Binder edits against a DUF465 domain-containing protein

The binder covered a helical surface of the target, a DUF465 domain-containing protein from a Candidatus Bathyarchaeota archaeon. Along that surface, valine, isoleucine, methionine and aromatic side chains lay among many charged ones. All structures here were modeled, so every effect on binding is a prediction and not a measurement.

Target sequence: MSALMAGDKRVEREYRRLLKERDRLVDELRDLKKRYEKGEMDEETYQRNRYDLERRIVEVMDRITQLKFLLGAG

Starting binder: NKIKSLFDKDDIEFLESIFILVVEMINKIKNPKEILELFEEFKEFLEELSKKNGSTLFKIMAEKLEKYIKPKLKQ

Predicted starting complex, target first:
Amino acid sequence: MSALMAGDKRVEREYRRLLKERDRLVDELRDLKKRYEKGEMDEETYQRNRYDLERRIVEVMDRITQLKFLLGAG
Amino acid sequence: NKIKSLFDKDDIEFLESIFILVVEMINKIKNPKEILELFEEFKEFLEELSKKNGSTLFKIMAEKLEKYIKPKLKQ
Repeated sequence: MSALMAGDKRVEREYRRLLKERDRLVDELRDLKKRYEKGEMDEETYQRNRYDLERRIVEVMDRITQLKFLLGAG
Repeated sequence: NKIKSLFDKDDIEFLESIFILVVEMINKIKNPKEILELFEEFKEFLEELSKKNGSTLFKIMAEKLEKYIKPKLKQ
């Protein structure tokens, strides 16, 4: 019982950390788009950096999903 | 008009909510055929969005979902 409750607090902290990371990545993606629209980078560089950020966002989504199911399971 | 951003915070939160919902449905559905139908419908939806926006985000989401589907299909 107590070990499960302690595990939930750690999962909850990691969940909140992941939400902040997701928000940070979205901000980075928006800034990247603004720099591209201003002509500050070519399209190849934009697409490469965009892909990297999008992959990282989906990785965070996946981790968030796994933690939500752990919290629901326990 | 400008390139429409799919990537403001509200758009990403919406996609995240849908991703979580789809994974939840995959985990709850017991029939492999229904799981495959759900995945194909969602993948087709994501591919349509990807074509309109030139974004790979939707393709990456579909690839990630395959990790949840494969165990359910092993008979």

The starting design, a 75-residue minibinder, met the target mainly through its second and fourth helices and the loop leading into the fourth. Each mutant carried one binder edit and was compared with the parent sequence, meaning the best design up to that point.

Mutant 1. Val23Ala shortened a side chain in the binder's second helix that rested against target Thr65 and Phe69. Predicted binding was far weaker, and the edit was dropped. The model could not place the binder with confidence. Alanine lacks valine's two branching methyl groups, which probably filled an important part of this contact.

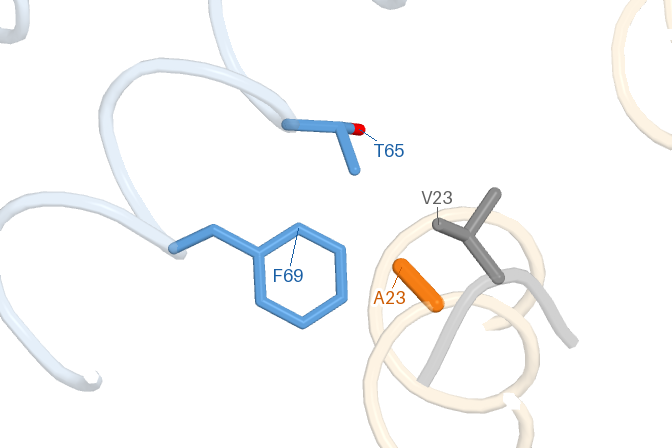
Val23Ala beside target Thr65 and Phe69, with the old side chain in gray, the new one in orange and target residues in blue. Dashes in these pictures mark polar contacts in a single prediction; some don't hold up in repeat predictions, and the text doesn't count them.

Mutant 2. Asn27Lys lay one turn further along the second helix, where the asparagine only grazed target Phe69. The mutant ranked about level with the parent sequence and was not kept. The lysine lay against Phe69, and binder Glu13 gained a salt bridge to target Arg22. A flexible chain at the edge of the interface may bury too little to matter.

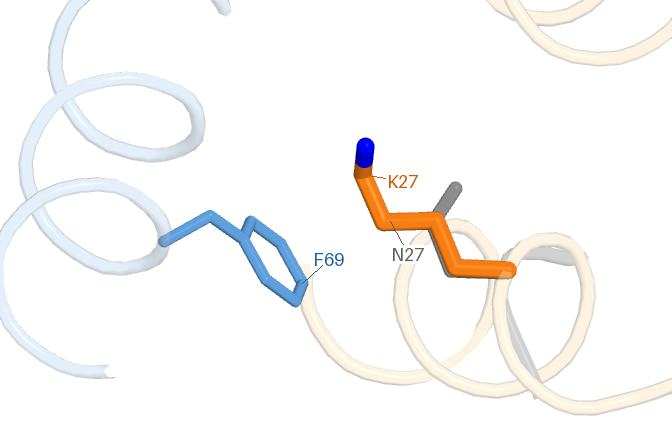
Asn27Lys with target Phe69.

Mutant 3. Tyr68Leu replaced a tyrosine in the fourth helix that both leaned on target Asp62 and hydrogen-bonded to it. It ranked far worse and was discarded. Leucine made no lasting contact with the target, and binder Phe19 lost its contact with target Thr65. Both the reach of the ring and its hydroxyl were gone, and either loss could have mattered.

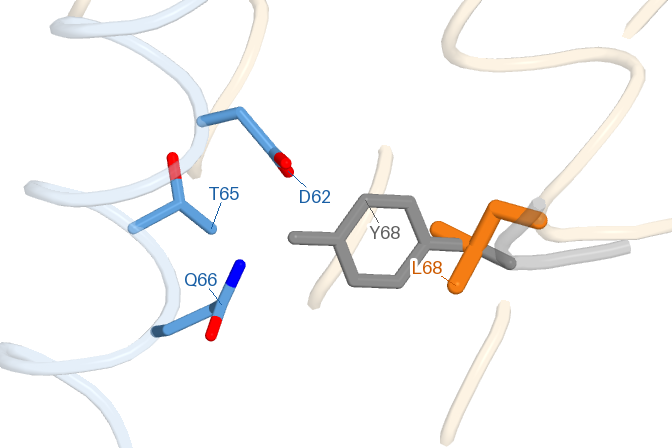
Tyr68Leu with target Asp62, Thr65 and Gln66.

Mutant 4. Leu46Ala trimmed a residue in the third helix that had no regular contact with the target. Predicted binding was stronger, and this mutant became the parent sequence. The alanine stayed clear of the target too, so the contacts did not explain the gain. A small change in how the binder's own helices fitted together was one possibility.

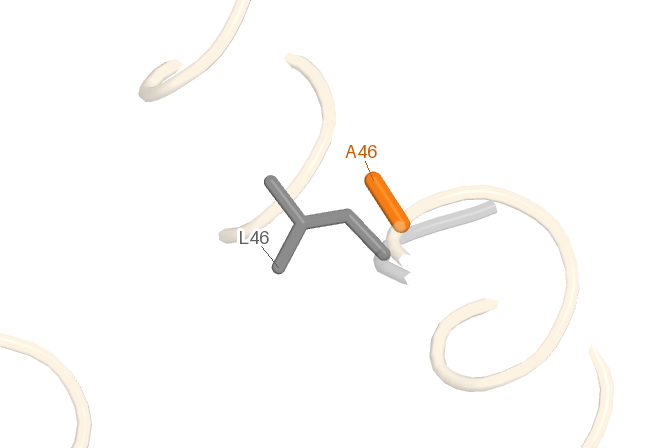
Leu46Ala, with no target residue near enough to be drawn.

Mutant 5. Val23Tyr put a large aromatic side chain in place of the second-helix valine that touched target Thr65 and Phe69. The result ranked far worse, and valine stayed. Tyrosine hydrogen-bonded to target Asp62 and lay against Thr65 and Gln66, but no longer touched Phe69. Elsewhere, binder Leu6 lost its contacts, while binder Ile12 and Leu15 met target Met61. With alanine also disfavored, the position seemed to need a side chain of about valine's size, and a new hydrogen bond did not compensate for the altered fit.

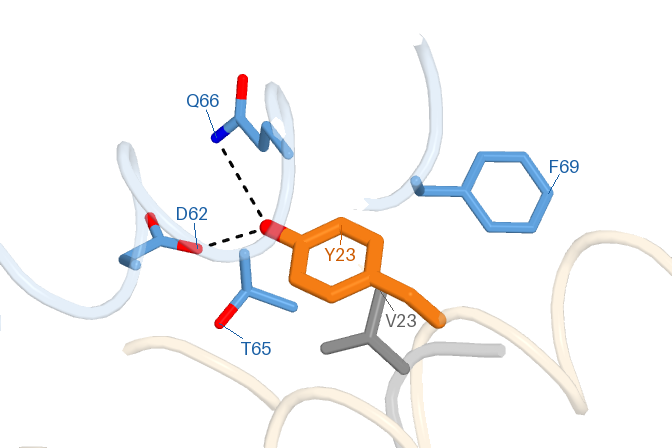
Val23Tyr among target Asp62, Thr65, Gln66 and Phe69.

Mutant 6. Glu16Val changed a second-helix glutamate that formed a salt bridge with target Arg22 and lay across Met61 and Ile64. Predicted binding became far weaker, so the edit was set aside. Valine retained only the Met61 contact, and the binder shifted on the target, gaining and losing contacts elsewhere. The site probably suited a longer side chain that could cross the nonpolar residues and offer a polar tip to the arginine.

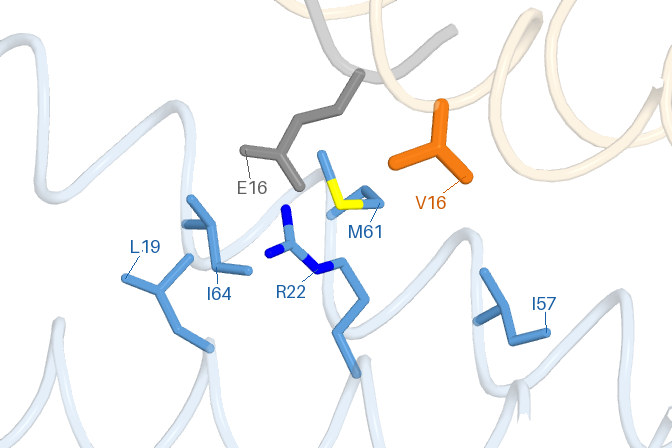
Glu16Val with target Arg22, Met61, Ile64 and their neighbors.

Mutant 7. Lys64His altered a fourth-helix lysine that lay against target Val58 and Asp62 and paired its charge with Glu59. Predicted binding was essentially unchanged, and lysine was retained. Histidine touched all three residues, with a hydrogen bond to Asp62 in place of the salt bridge. One polar interaction with this acidic patch apparently served about as well as the other.

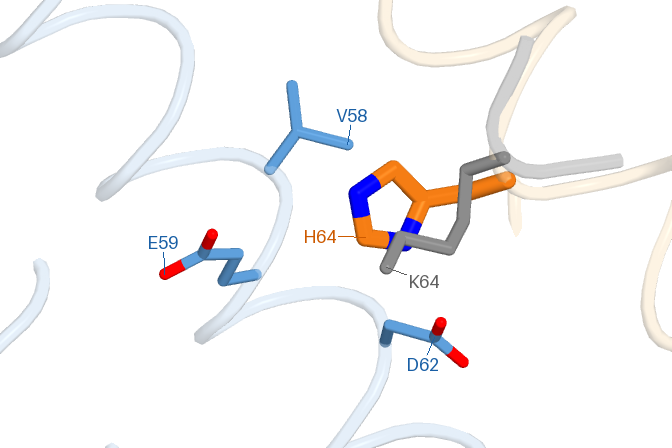
Lys64His with target Val58, Glu59 and Asp62.

Mutant 8. Ile3Phe enlarged a residue in the first helix that rested on target Tyr36 and Tyr46. The ranking hardly moved, and the edit was not carried forward. Phenylalanine held no consistent contact with the target, and binder Leu6 lost touch with target Leu29 and Arg50. That these losses cost so little suggested that the first helix contributed only loosely.

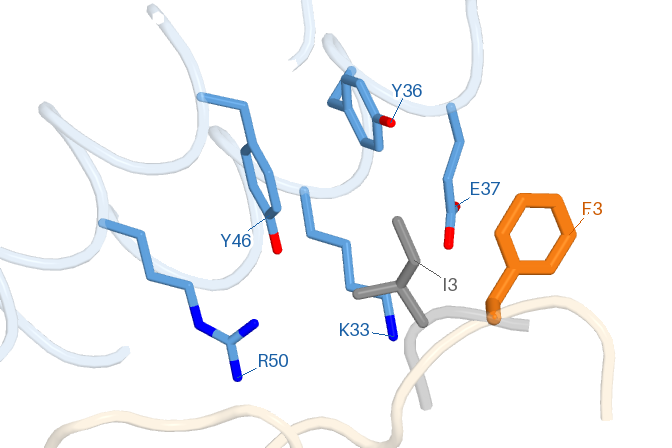
Ile3Phe with target Tyr36, Tyr46 and nearby residues.

Mutant 9. Asn27Asp placed a negative charge at the second-helix position that just brushed target Phe69. This mutant ranked about the same as the parent sequence, which stayed in place. Aspartate made no persistent target contact. Since neither a positive nor a negative side chain mattered here, the position probably lay outside the working interface.

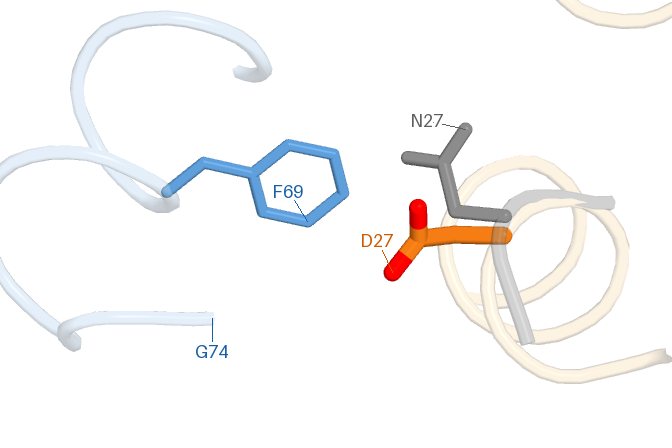
Asn27Asp with target Phe69 and Gly74.

Mutant 10. Phe19Gln exchanged an aromatic ring in the second helix, which sat against target Asp62 and Thr65, for a polar amide. Predicted binding was far weaker, and phenylalanine was kept. No reliable bound arrangement emerged for the mutant. The ring likely supplied a broad nonpolar face at the center of the interface that a slender, polar glutamine could not replace.

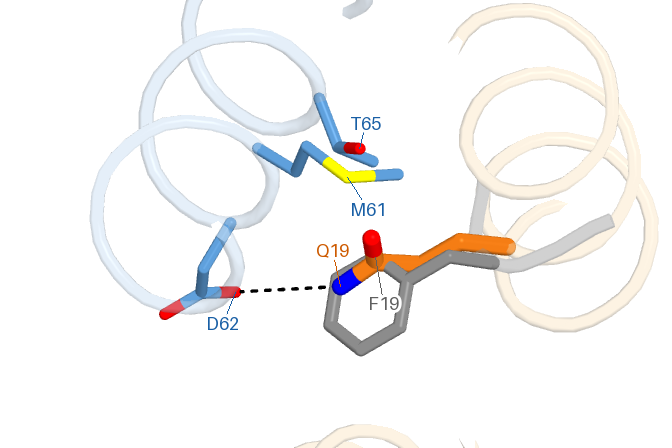
Phe19Gln with target Met61, Asp62 and Thr65.

Mutant 11. Ile20Leu moved the branch point of a second-helix side chain that touched target Thr65 and Phe69. There was no real change in predicted binding, and the edit was not adopted. Leucine met the same two residues, so the exact shape of the side chain seemed unimportant.

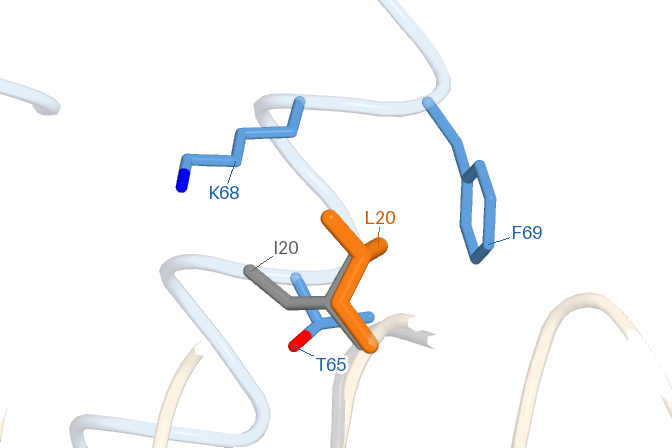
Ile20Leu with target Thr65, Lys68 and Phe69.

Mutant 12. Ile20Val removed one carbon from the same isoleucine next to target Thr65 and Phe69. It ranked on a par with the parent sequence, and isoleucine remained. Valine touched Thr65 and Lys68 but not Phe69, and binder Gly54 lost a backbone hydrogen bond to target Arg50. All three branched nonpolar side chains appeared to cover this spot adequately.

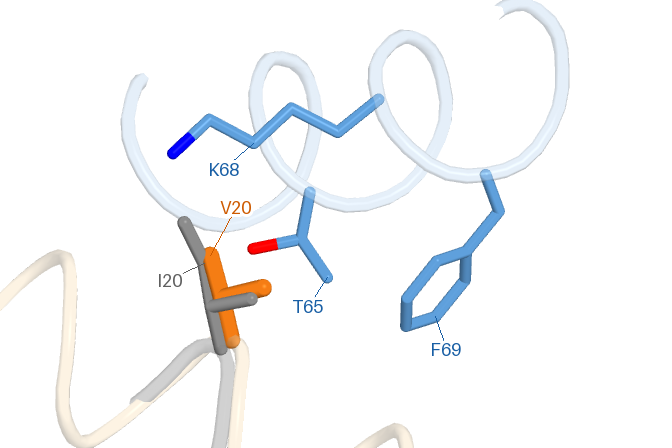
Ile20Val with target Thr65, Lys68 and Phe69.

Mutant 13. Ile12Tyr introduced a ring early in the second helix, where isoleucine lay against target Arg22 and Val26. The mutant ranked worse and was rejected. Tyrosine kept Val26 but traded Arg22 for target Ile57. The compact isoleucine may have fitted better against the valine and the nonpolar stem of the arginine.

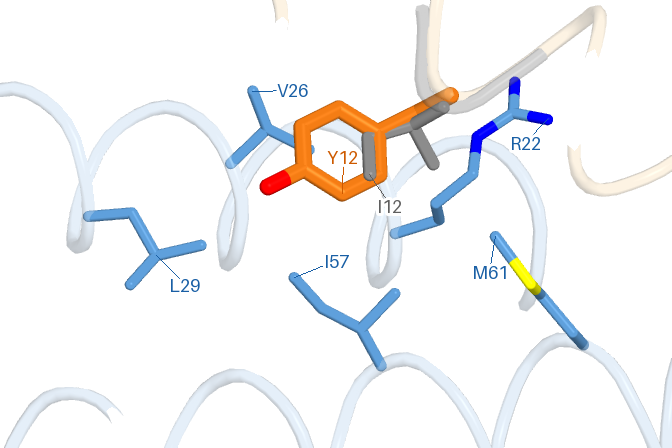
Ile12Tyr with target Arg22, Val26, Ile57 and their neighbors.

Mutant 14. Glu16Gln removed the charge, while preserving the length, of the second-helix glutamate that paired with target Arg22 and covered Met61 and Ile64. Predicted binding was stronger, and the edit joined Leu46Ala in the parent sequence. Glutamine still covered Met61 and Ile64, and it hydrogen-bonded to Arg22, Thr65 and the backbone of Met61. Elsewhere, binder Leu57 gained contact with target Ile57, while binder Lys9 lost a salt bridge to target Asp23. An amide can donate as well as accept hydrogen bonds and is easier to bury than a carboxylate, which probably suited this partly nonpolar site. Taken with Glu16Val, the result pointed to length and a polar tip, more than charge, as what the site needed.

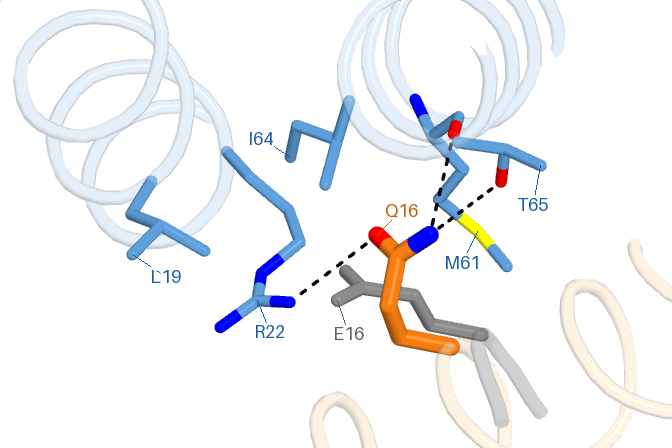
Glu16Gln with target Arg22, Met61, Ile64 and Thr65.

Mutant 15. Glu63Gln made the same substitution in the fourth helix, at a residue with no sustained target contact. Predicted binding stayed about where it was, and the edit was left out. The glutamine did not engage the target either. Unlike at position 16, the amide apparently had no partners to gain.

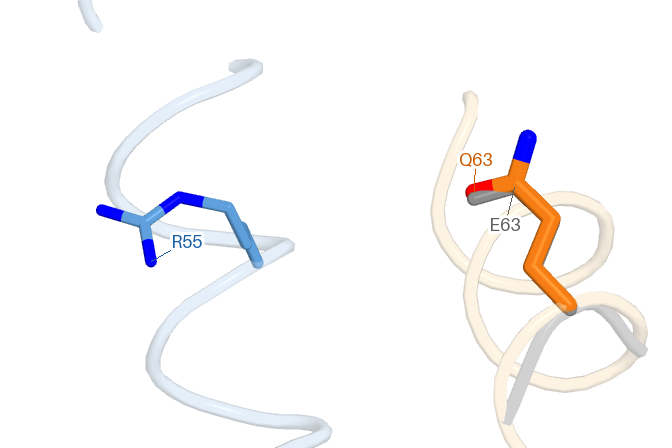
Glu63Gln with target Arg55.

Mutant 16. Ile3Glu put an acid in the first helix, where the isoleucine no longer touched the target consistently in the current parent sequence. The mutant ranked much the same and was passed over. The glutamate came close to the like charge of target Glu37. Any repulsion was probably softened by exposure to water at this outer edge.

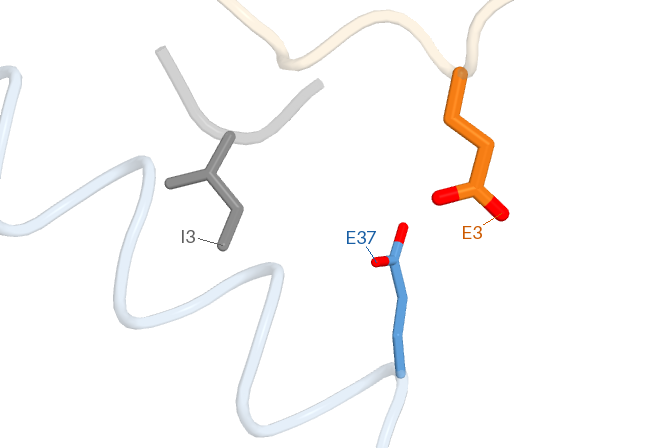
Ile3Glu near target Glu37, with the old binder laid onto the new pose.

Mutant 17. Ile3Leu swapped that same first-helix isoleucine, still without a regular target contact, for its isomer. Once more the ranking was little changed, and isoleucine stayed. Leucine also remained free of the target. Aromatic, acidic and aliphatic replacements had all made little difference, suggesting that the interface did not depend on this position.

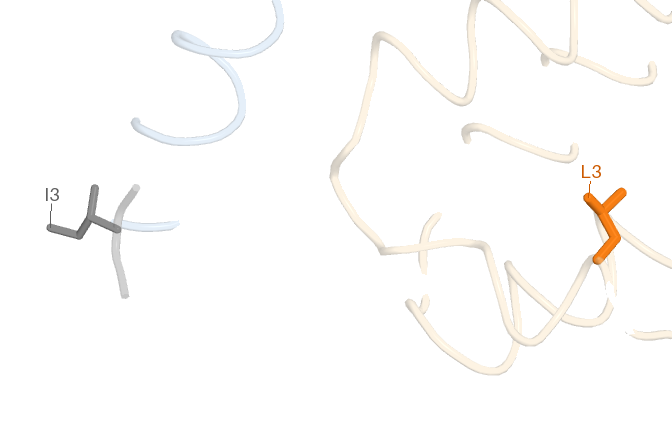
Ile3Leu, with the old binder laid onto the new pose and no target residue near enough to be drawn.

The best design was mutant 14, carrying Leu46Ala + Glu16Gln. It ranked better than the starting design, and its interface was predicted with confidence.

Final binder: NKIKSLFDKDDIEFLQSIFILVVEMINKIKNPKEILELFEEFKEFAEELSKKNGSTLFKIMAEKLEKYIKPKLKQ

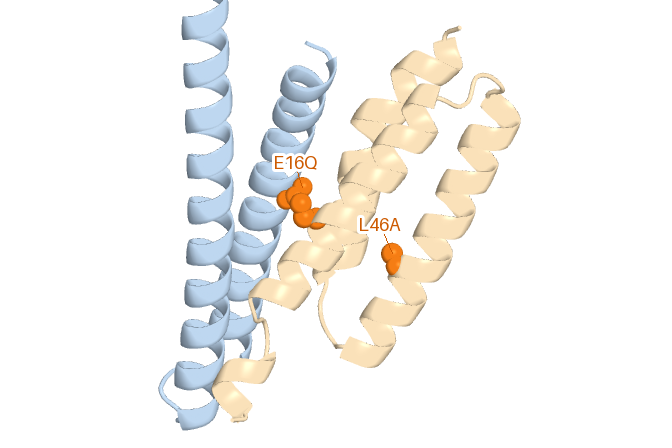
The whole final complex, with the target in pale blue, the binder in pale orange and the side chains that differ from the start as orange spheres.

The predictions favored a closely fitted second helix on the target stretch from Met61 to Phe69, with an aromatic ring at binder position 19 and a valine-sized nonpolar side chain at 23. At position 16 they favored a long, neutral, polar side chain that could cross target Met61 and Ile64 and hydrogen-bond to Arg22 and Thr65. Isoleucine was preferred to tyrosine at 12, against target Arg22 and Val26, and tyrosine to leucine at 68, against target Asp62. Alanine was favored over leucine at 46, for reasons the interface did not reveal.

In the final model, binder Ser55, Thr56 and Leu57 also hydrogen-bonded to target Glu54, while binder Leu57, Ile60 and Met61 surrounded target Val58. None of these was edited, so their importance remained untested. Binder position 20 accepted any of three branched nonpolar side chains, 64 accepted lysine or histidine, and 3, 27 and 63 were indifferent to the edits tried. The changes to avoid, according to the predictions, were making Val23 much smaller or larger, replacing the rings at 19 and 68, putting a short nonpolar residue at 16, and adding a bulky ring at 12.